The target is an OmpR/PhoB-type domain-containing protein from Campylobacterales, and the sequence used here may be just one domain of it. The binding site spans helices and neighboring strands, where arginines and lysines surround a small hydrophobic patch. The binder is a nanobody. Every structure and outcome below is computed, and none comes from a binding measurement.

Target sequence: MRKPFDLKELLLRITTLLKRNFSHKNGDRIEIDTGIEYDTVGNTLYVDGEPAGLQPKELALLKLFLSRPNEVVAHETIYDTLWSYDETPSETALRTYIKNLRKTIGKEKIVSIKRYGYKYLPK

Starting nanobody: QVQLQESGGGLVQAGGSLRLSCKASGIIVRDYRTTWYRQAPGKERELVALIWGETAIITVDSVKGRFTISRDNVQNTVYLEMNNLKPEDTAVYYCNAQEDDDDPEYWGQGTQVTVSS

Residues are numbered sequentially along each chain, without an antibody numbering scheme. In the starting model, the nanobody's CDR2 lies against the target's Lys107, Glu108 and Val111, while its acidic CDR3 forms salt bridges with the target's Arg95, Arg102 and Lys114.

## Variant 1: G53H

The edit G53H adds a ring in CDR2, where Gly53 only grazes the target's Glu108. The variant scores below the starting design. His53 packs against the target's Lys107 and Glu108, so added contact is not enough here. Giving up glycine's backbone freedom may carry a cost in this setting.

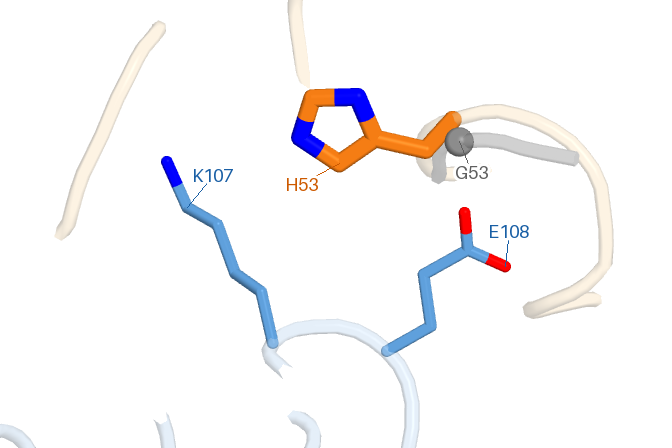
G53H near the target's Lys107 and Glu108, with the old side chain in gray, the new one in orange and target residues in blue. Only one of the repeated predictions is pictured each time, with dashes for its possible hydrogen bonds; only those that persist from model to model count as bonds in the text.

## Variant 2: G53Y

G53Y puts a larger aromatic ring in place of the same glycine at the edge of the target's Glu108. It scores below the starting design too. Tyr53 rests on the target's Lys107 and Glu108, and these contacts do not explain the drop.

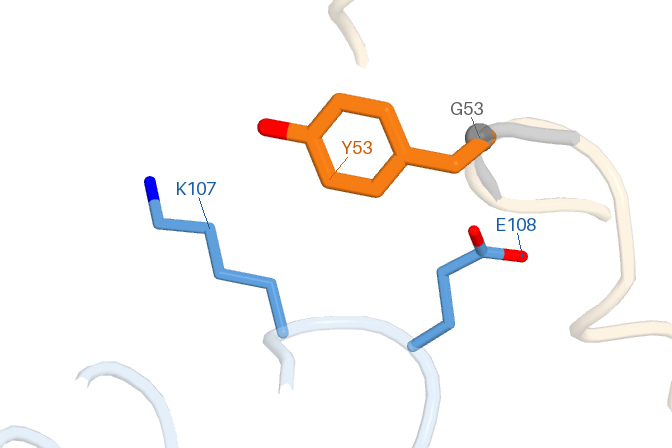
G53Y beside the target's Lys107 and Glu108.

## Variant 3: D101L

In CDR3, D101L replaces an aspartate that forms a salt bridge with the target's Arg102 and a hydrogen bond with its Ser112. The result scores far below the starting design, and the complex cannot be modelled reliably. Leucine is close to aspartate in shape but can make neither bond, which suggests that this pocket needs a polar partner.

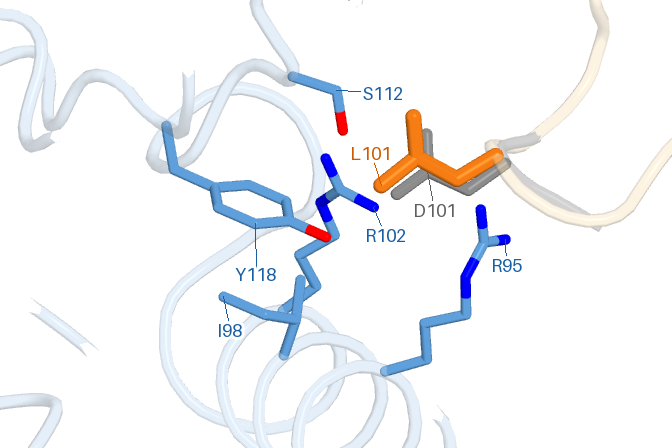
D101L laid onto the earlier design's pose, with the target's Arg95, Arg102, Ser112 and Tyr118.

## Variant 4: D31Y/D101E

D31Y changes a CDR1 residue with no consistent target contact, and D101E lengthens the acid that meets the target's Arg102 and Ser112. Together they score below the starting design. Tyr31 just brushes the target's Lys107. Glu101 keeps both partners and also hydrogen-bonds to the target's Tyr118, but the nanobody's Asp100 loses its salt bridge with Arg102. The longer acid may disturb its neighbor, though neither edit is tested alone.

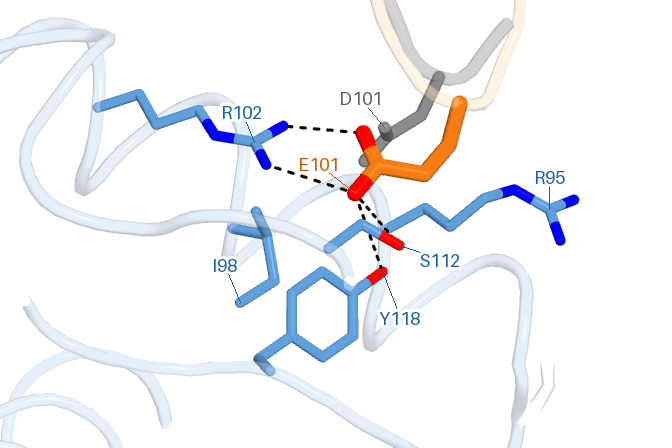
D101E among the target's Arg95, Arg102, Ser112 and Tyr118.

## Variant 5: E54I/D102Y

E54I/D102Y replaces two acids: Glu54 in CDR2, which has a backbone hydrogen bond to the target's Glu108, and Asp102 in CDR3, which pairs with the target's Arg95. This variant scores far below the starting design. No dependable pose emerges. Removing negative charge opposite a basic surface is a plausible cause, but the two effects cannot be separated.

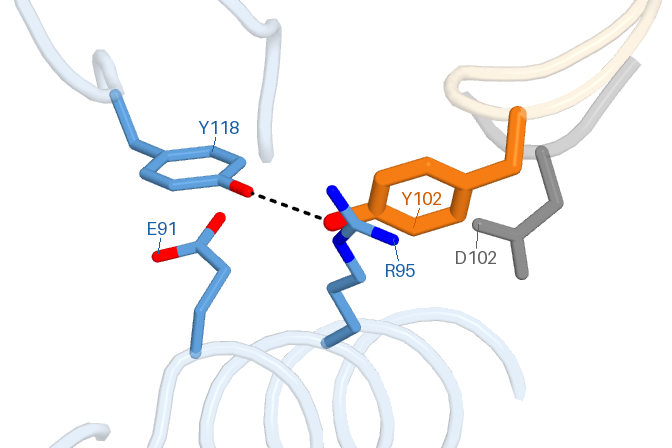
D102Y with the target's Glu91, Arg95 and Tyr118.

## Variant 6: T55H/D102Y

T55H changes a CDR2 threonine that hydrogen-bonds to the target's Glu108 through both backbone and side chain, while D102Y again replaces the partner of the target's Arg95. The pair scores below the starting design. His55 retains only the backbone bond, and Tyr102 trades the salt bridge for packing and a hydrogen bond with Arg95. Either change could be costly. Tyr102 is evidently compatible with a defined pose, which casts suspicion on E54I in the previous variant.

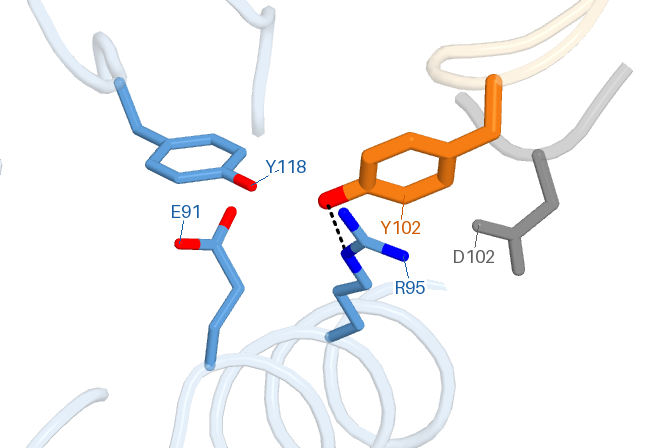
D102Y near the target's Glu91, Arg95 and Tyr118.

## Variant 7: R33Q

R33Q alters CDR1, where Arg33 sits close to another positive charge, the target's Arg102. The variant scores above the starting design and becomes the best design so far. Gln33 packs on the target's Val111 and Ser112 and hydrogen-bonds to the Ser112 backbone. The nanobody's Glu99 gains a salt bridge with the target's Lys107, although its Asp102 loses the one with Arg95. The benefit probably comes from replacing charge repulsion with a neutral amide that can bond to the target's strand.

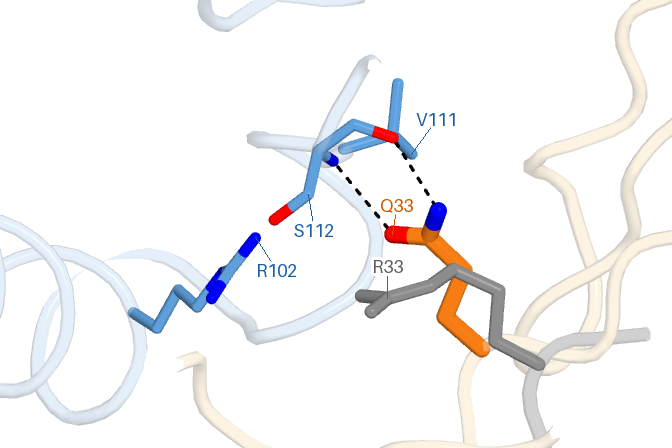
R33Q beside the target's Arg102, Val111 and Ser112.

## Variant 8: A56G/D101S

A56G removes the CDR2 methyl group that rests on the target's Glu108. D101S shortens an aspartate that now packs on the target's Arg95 and Tyr118 and hydrogen-bonds to Ser112 and Tyr118. The combination scores far below the best design so far, with no trustworthy pose. Serine lacks aspartate's charge and reach, and glycine may loosen CDR2. The result echoes D101L, but either edit could contribute.

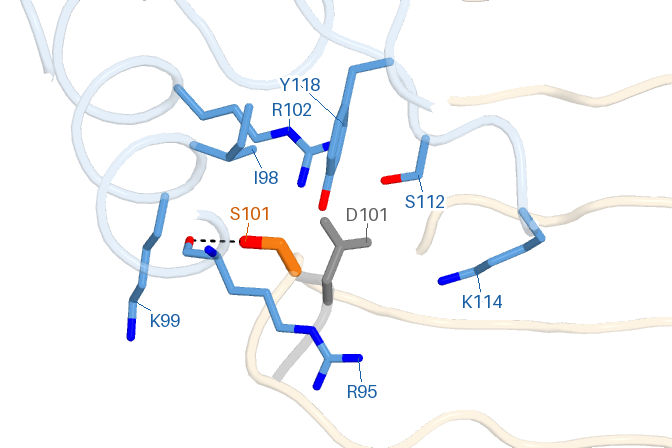
D101S with the target's Arg95, Arg102, Ser112 and Tyr118.

## Variant 9: G53Y/D100E

G53Y returns to the glycine that skims the target's Glu108. With it comes D100E, at a CDR3 aspartate that packs on the target's Lys99 and forms a salt bridge with its Arg102. Scoring above the best design so far, this variant takes its place. Tyr53 packs on the target's Lys107 and Glu108, Glu100 keeps the aspartate's contacts, and the nanobody's Ile58 regains a contact with the target's Val111 that had lapsed with R33Q. G53Y alone scored below the start, so the gain may come from the longer acid, from the pairing, or from tyrosine fitting better once Gln33 is present.

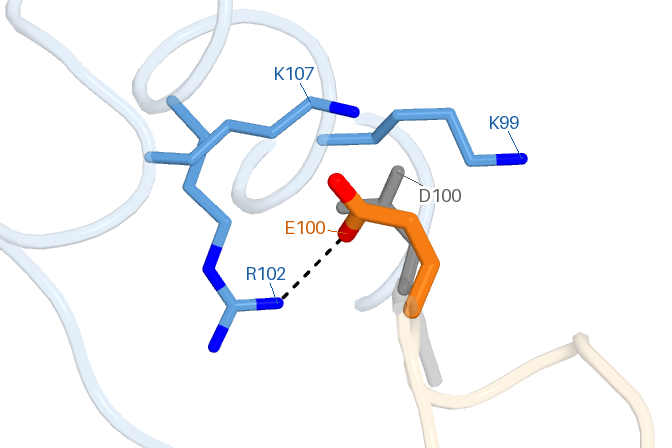
D100E with the target's Lys99, Arg102 and Lys107.

## Variant 10: L50I

L50I moves the branch point of a CDR2 side chain that lies on the target's Val111. It scores above the best design so far and is carried forward, joining R33Q, G53Y and D100E. Ile50 still packs on Val111, and the nanobody's Ile58 now also reaches the target's Leu121. Nearby, the nanobody's Gln33 exchanges a side-chain hydrogen bond with Ser112 for packing. A closer fit across the hydrophobic patch is the likely reason.

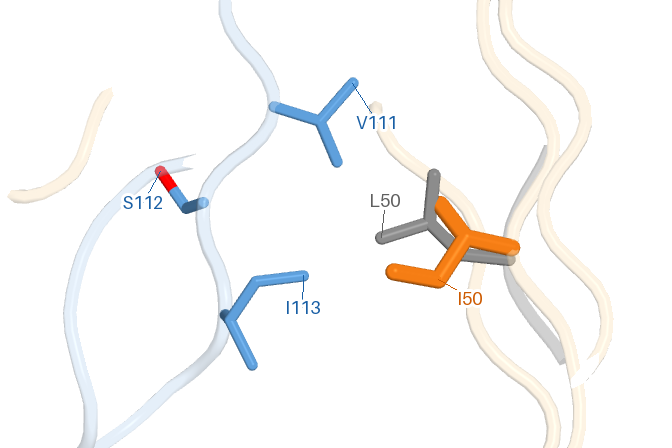
L50I against the target's Val111, Ser112 and Ile113.

## Variant 11: T55N

T55N puts an amide in place of the threonine whose backbone and side chain bond to the target's Glu108. This scores below the best design so far. Asn55 preserves those bonds and adds packing on Glu108, so the contacts offer no clear explanation. Threonine's branched shape may suit the loop better.

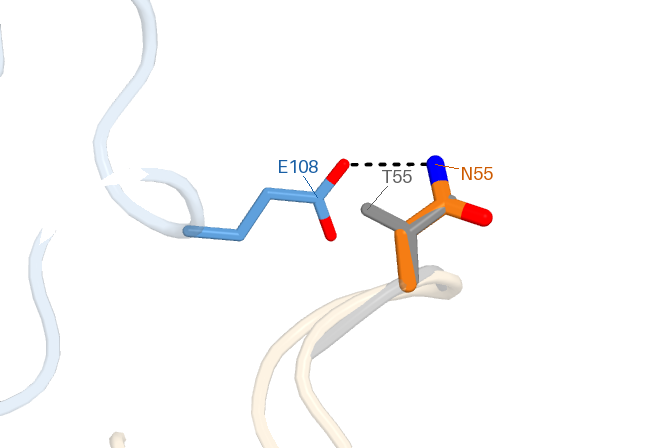
T55N next to the target's Glu108.

## Variant 12: Q33Y/A56N

Q33Y/A56N enlarges two nanobody residues: Gln33, which packs on the target's Ser112 and bonds to its backbone, and Ala56, which touches the target's Glu108. The variant scores far below the best design so far. Its placement on the target is uncertain. Crowding at either position, or loss of the glutamine's hydrogen bond, could be responsible.

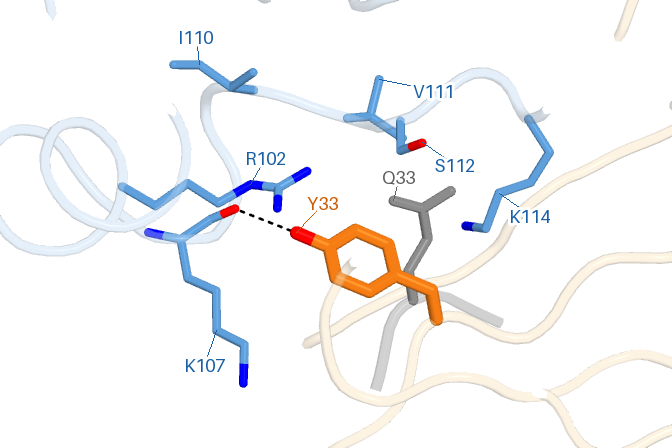
Q33Y with the target's Arg102, Val111, Ser112 and Lys114.

## Variant 13: I58T

The edit I58T makes a smaller, polar residue of the CDR2 isoleucine that packs on the target's Val111 and Leu121. The design scores far below the best design so far. Thr58 has no lasting target contact, and the pose shifts. The nanobody's Trp52 leaves the target's Arg102 and bonds to the backbone of Lys107 and Ile110, while its Glu54 loses the backbone bond to Glu108. Ile58 appears to hold CDR2 in position.

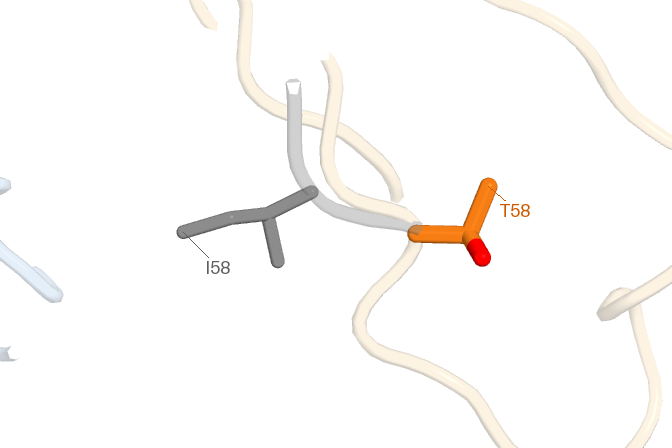
I58T, with the old binder laid onto the new pose and no target residue close enough to draw.

## Variant 14: I58Q

I58Q offers a longer polar side chain in place of the isoleucine on the target's Val111 and Leu121. It also scores far below the best design so far. Gln58 finds no stable partner, and the nanobody's Trp52 and Glu54 change contacts just as they do with threonine. Extra length does not seem to substitute for a fitted hydrophobic surface.

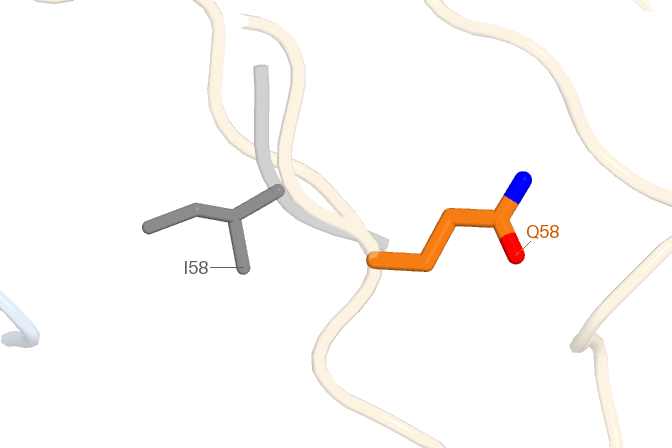
I58Q, with the old binder laid onto the new pose and no target residue within drawing range.

## Variant 15: Y53N

Y53N exchanges the ring lying on the target's Lys107 and Glu108 for a short amide. The outcome is a design that scores far below the best design so far. Asn53 makes only glancing contact with Glu108. The nanobody's Trp52 also comes off the target's Arg102, and its Glu54 loses the backbone bond to Glu108. In this background, the tyrosine probably steadies the loop by covering the aliphatic parts of the lysine and glutamate.

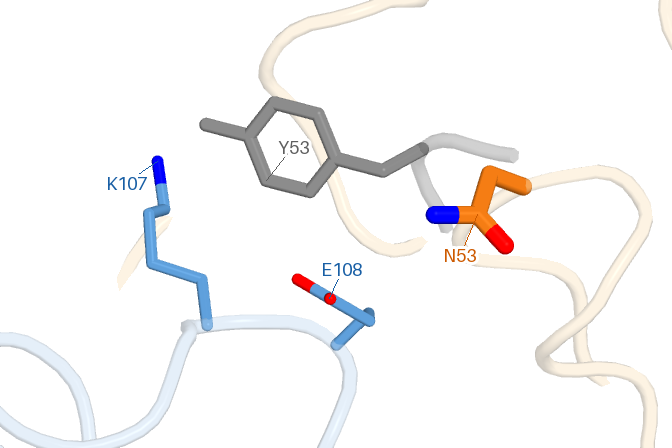
Y53N near the target's Lys107 and Glu108.

## Variant 16: Y53W

Y53W enlarges the ring that covers the target's Lys107 and Glu108. The variant scores below the best design so far, though by less than Y53N. Trp53 keeps both contacts, but the nanobody's Ile58 no longer reaches the target's Leu121. The bulkier ring may nudge CDR2 away from its best fit.

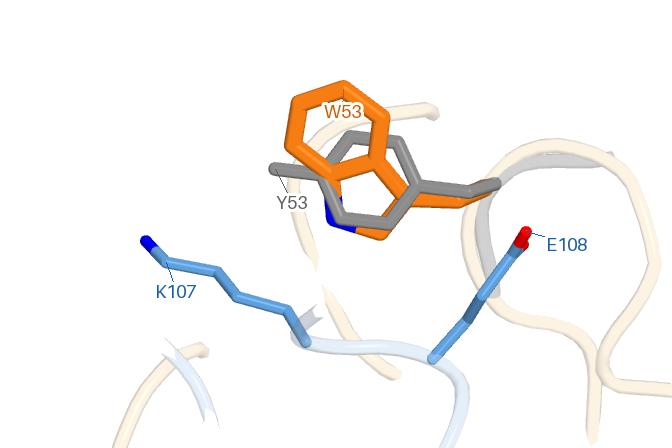
Y53W against the target's Lys107 and Glu108.

## Variant 17: E54K

E54K reverses the charge of Glu54, which has a backbone bond to the target's Glu108 and sits near that residue's negative charge. It scores below the best design so far. Lys54 keeps the backbone bond but forms no salt bridge, and the nanobody's Ala56 gains a backbone bond to Glu108. These local changes do not account for the result. The acid may suit the basic site as a whole, which would also fit the outcome of E54I/D102Y.

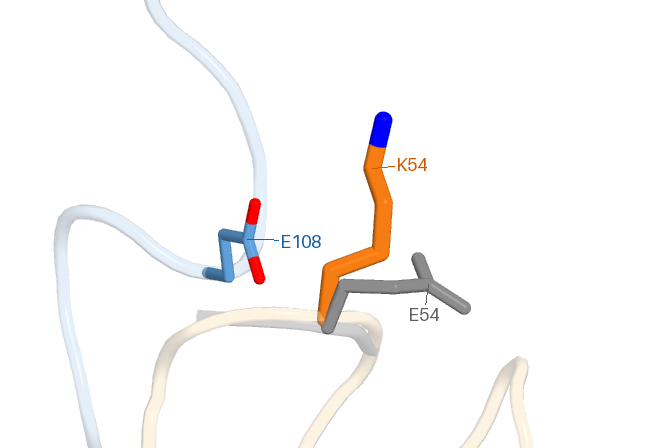
E54K beside the target's Glu108.

## Variant 18: I58F/D102S

I58F puts an aromatic ring where Ile58 meets the target's Val111 and Leu121, and D102S removes a CDR3 acid that by now pairs with the target's Lys99. Together the edits score far below the best design so far. Phe58 packs instead on the target's Ile113 and Tyr116, the nanobody's Ile50 moves from Val111 to Ile113, and Ser102 makes no consistent contact. The nanobody seems to slide out of register, though the ring and the lost salt bridge cannot be judged separately.

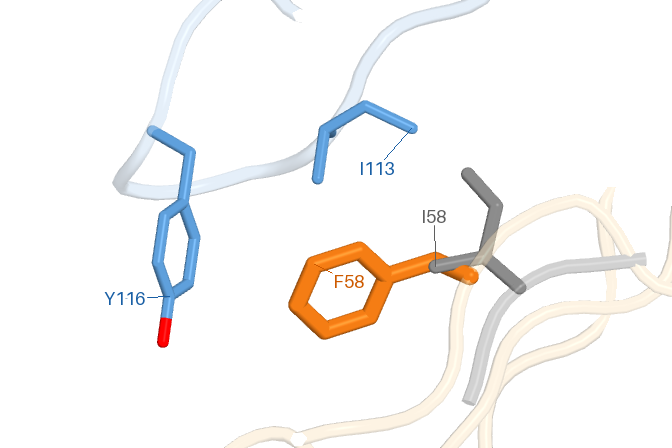
I58F with the target's Ile113 and Tyr116, the old binder laid onto the new pose.

## The final design

The best design overall is variant 10, which carries R33Q/L50I/G53Y/D100E. It scores far above the starting design, and its interface is predicted with confidence.

Final sequence: QVQLQESGGGLVQAGGSLRLSCKASGIIVRDYQTTWYRQAPGKERELVAIIWYETAIITVDSVKGRFTISRDNVQNTVYLEMNNLKPEDTAVYYCNAQEEDDDPEYWGQGTQVTVSS

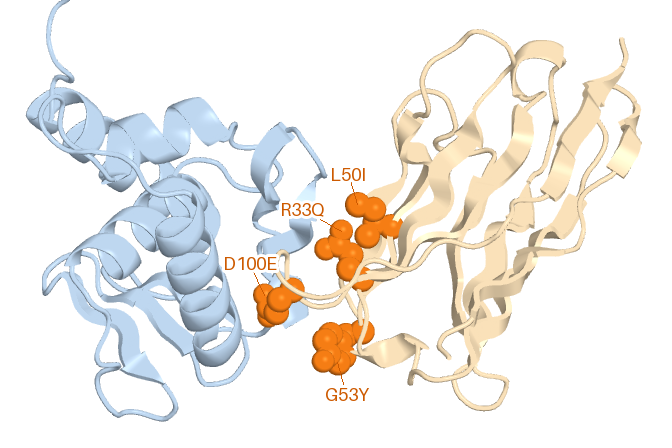
The final complex, with the target in pale blue, the nanobody in pale orange and the side chains that differ from the start as orange spheres.

## What this target wants

The predictions favor an acidic CDR3 facing the target's basic helices. The nanobody's Glu99 pairs with the target's Lys107, Glu100 with Arg102, and Asp102 with Lys99. Its Asp101 hydrogen-bonds to the target's Ser112 and Tyr118, and no variant that replaces it improves the design. At nanobody position 33, a neutral amide that reaches the Ser112 backbone is preferred to a positive charge beside Arg102.

In CDR2, the predictions favor branched hydrophobic side chains, Ile50 and Ile58, on the target's Val111 and Leu121, with Trp52 against Arg102 and Lys107. Tyr53 suits the target's Lys107 and Glu108 better than asparagine or tryptophan does, although it does not help when added alone to the starting design. The nanobody's Glu54, Thr55 and Ala56 are best kept around the target's Glu108.

The changes to avoid are polar residues at nanobody position 58, loss of the acid at 101, a small side chain in place of the established Tyr53, and lysine at 54. Added contacts alone are a poor guide, since several variants gain them and still score below the design they come from.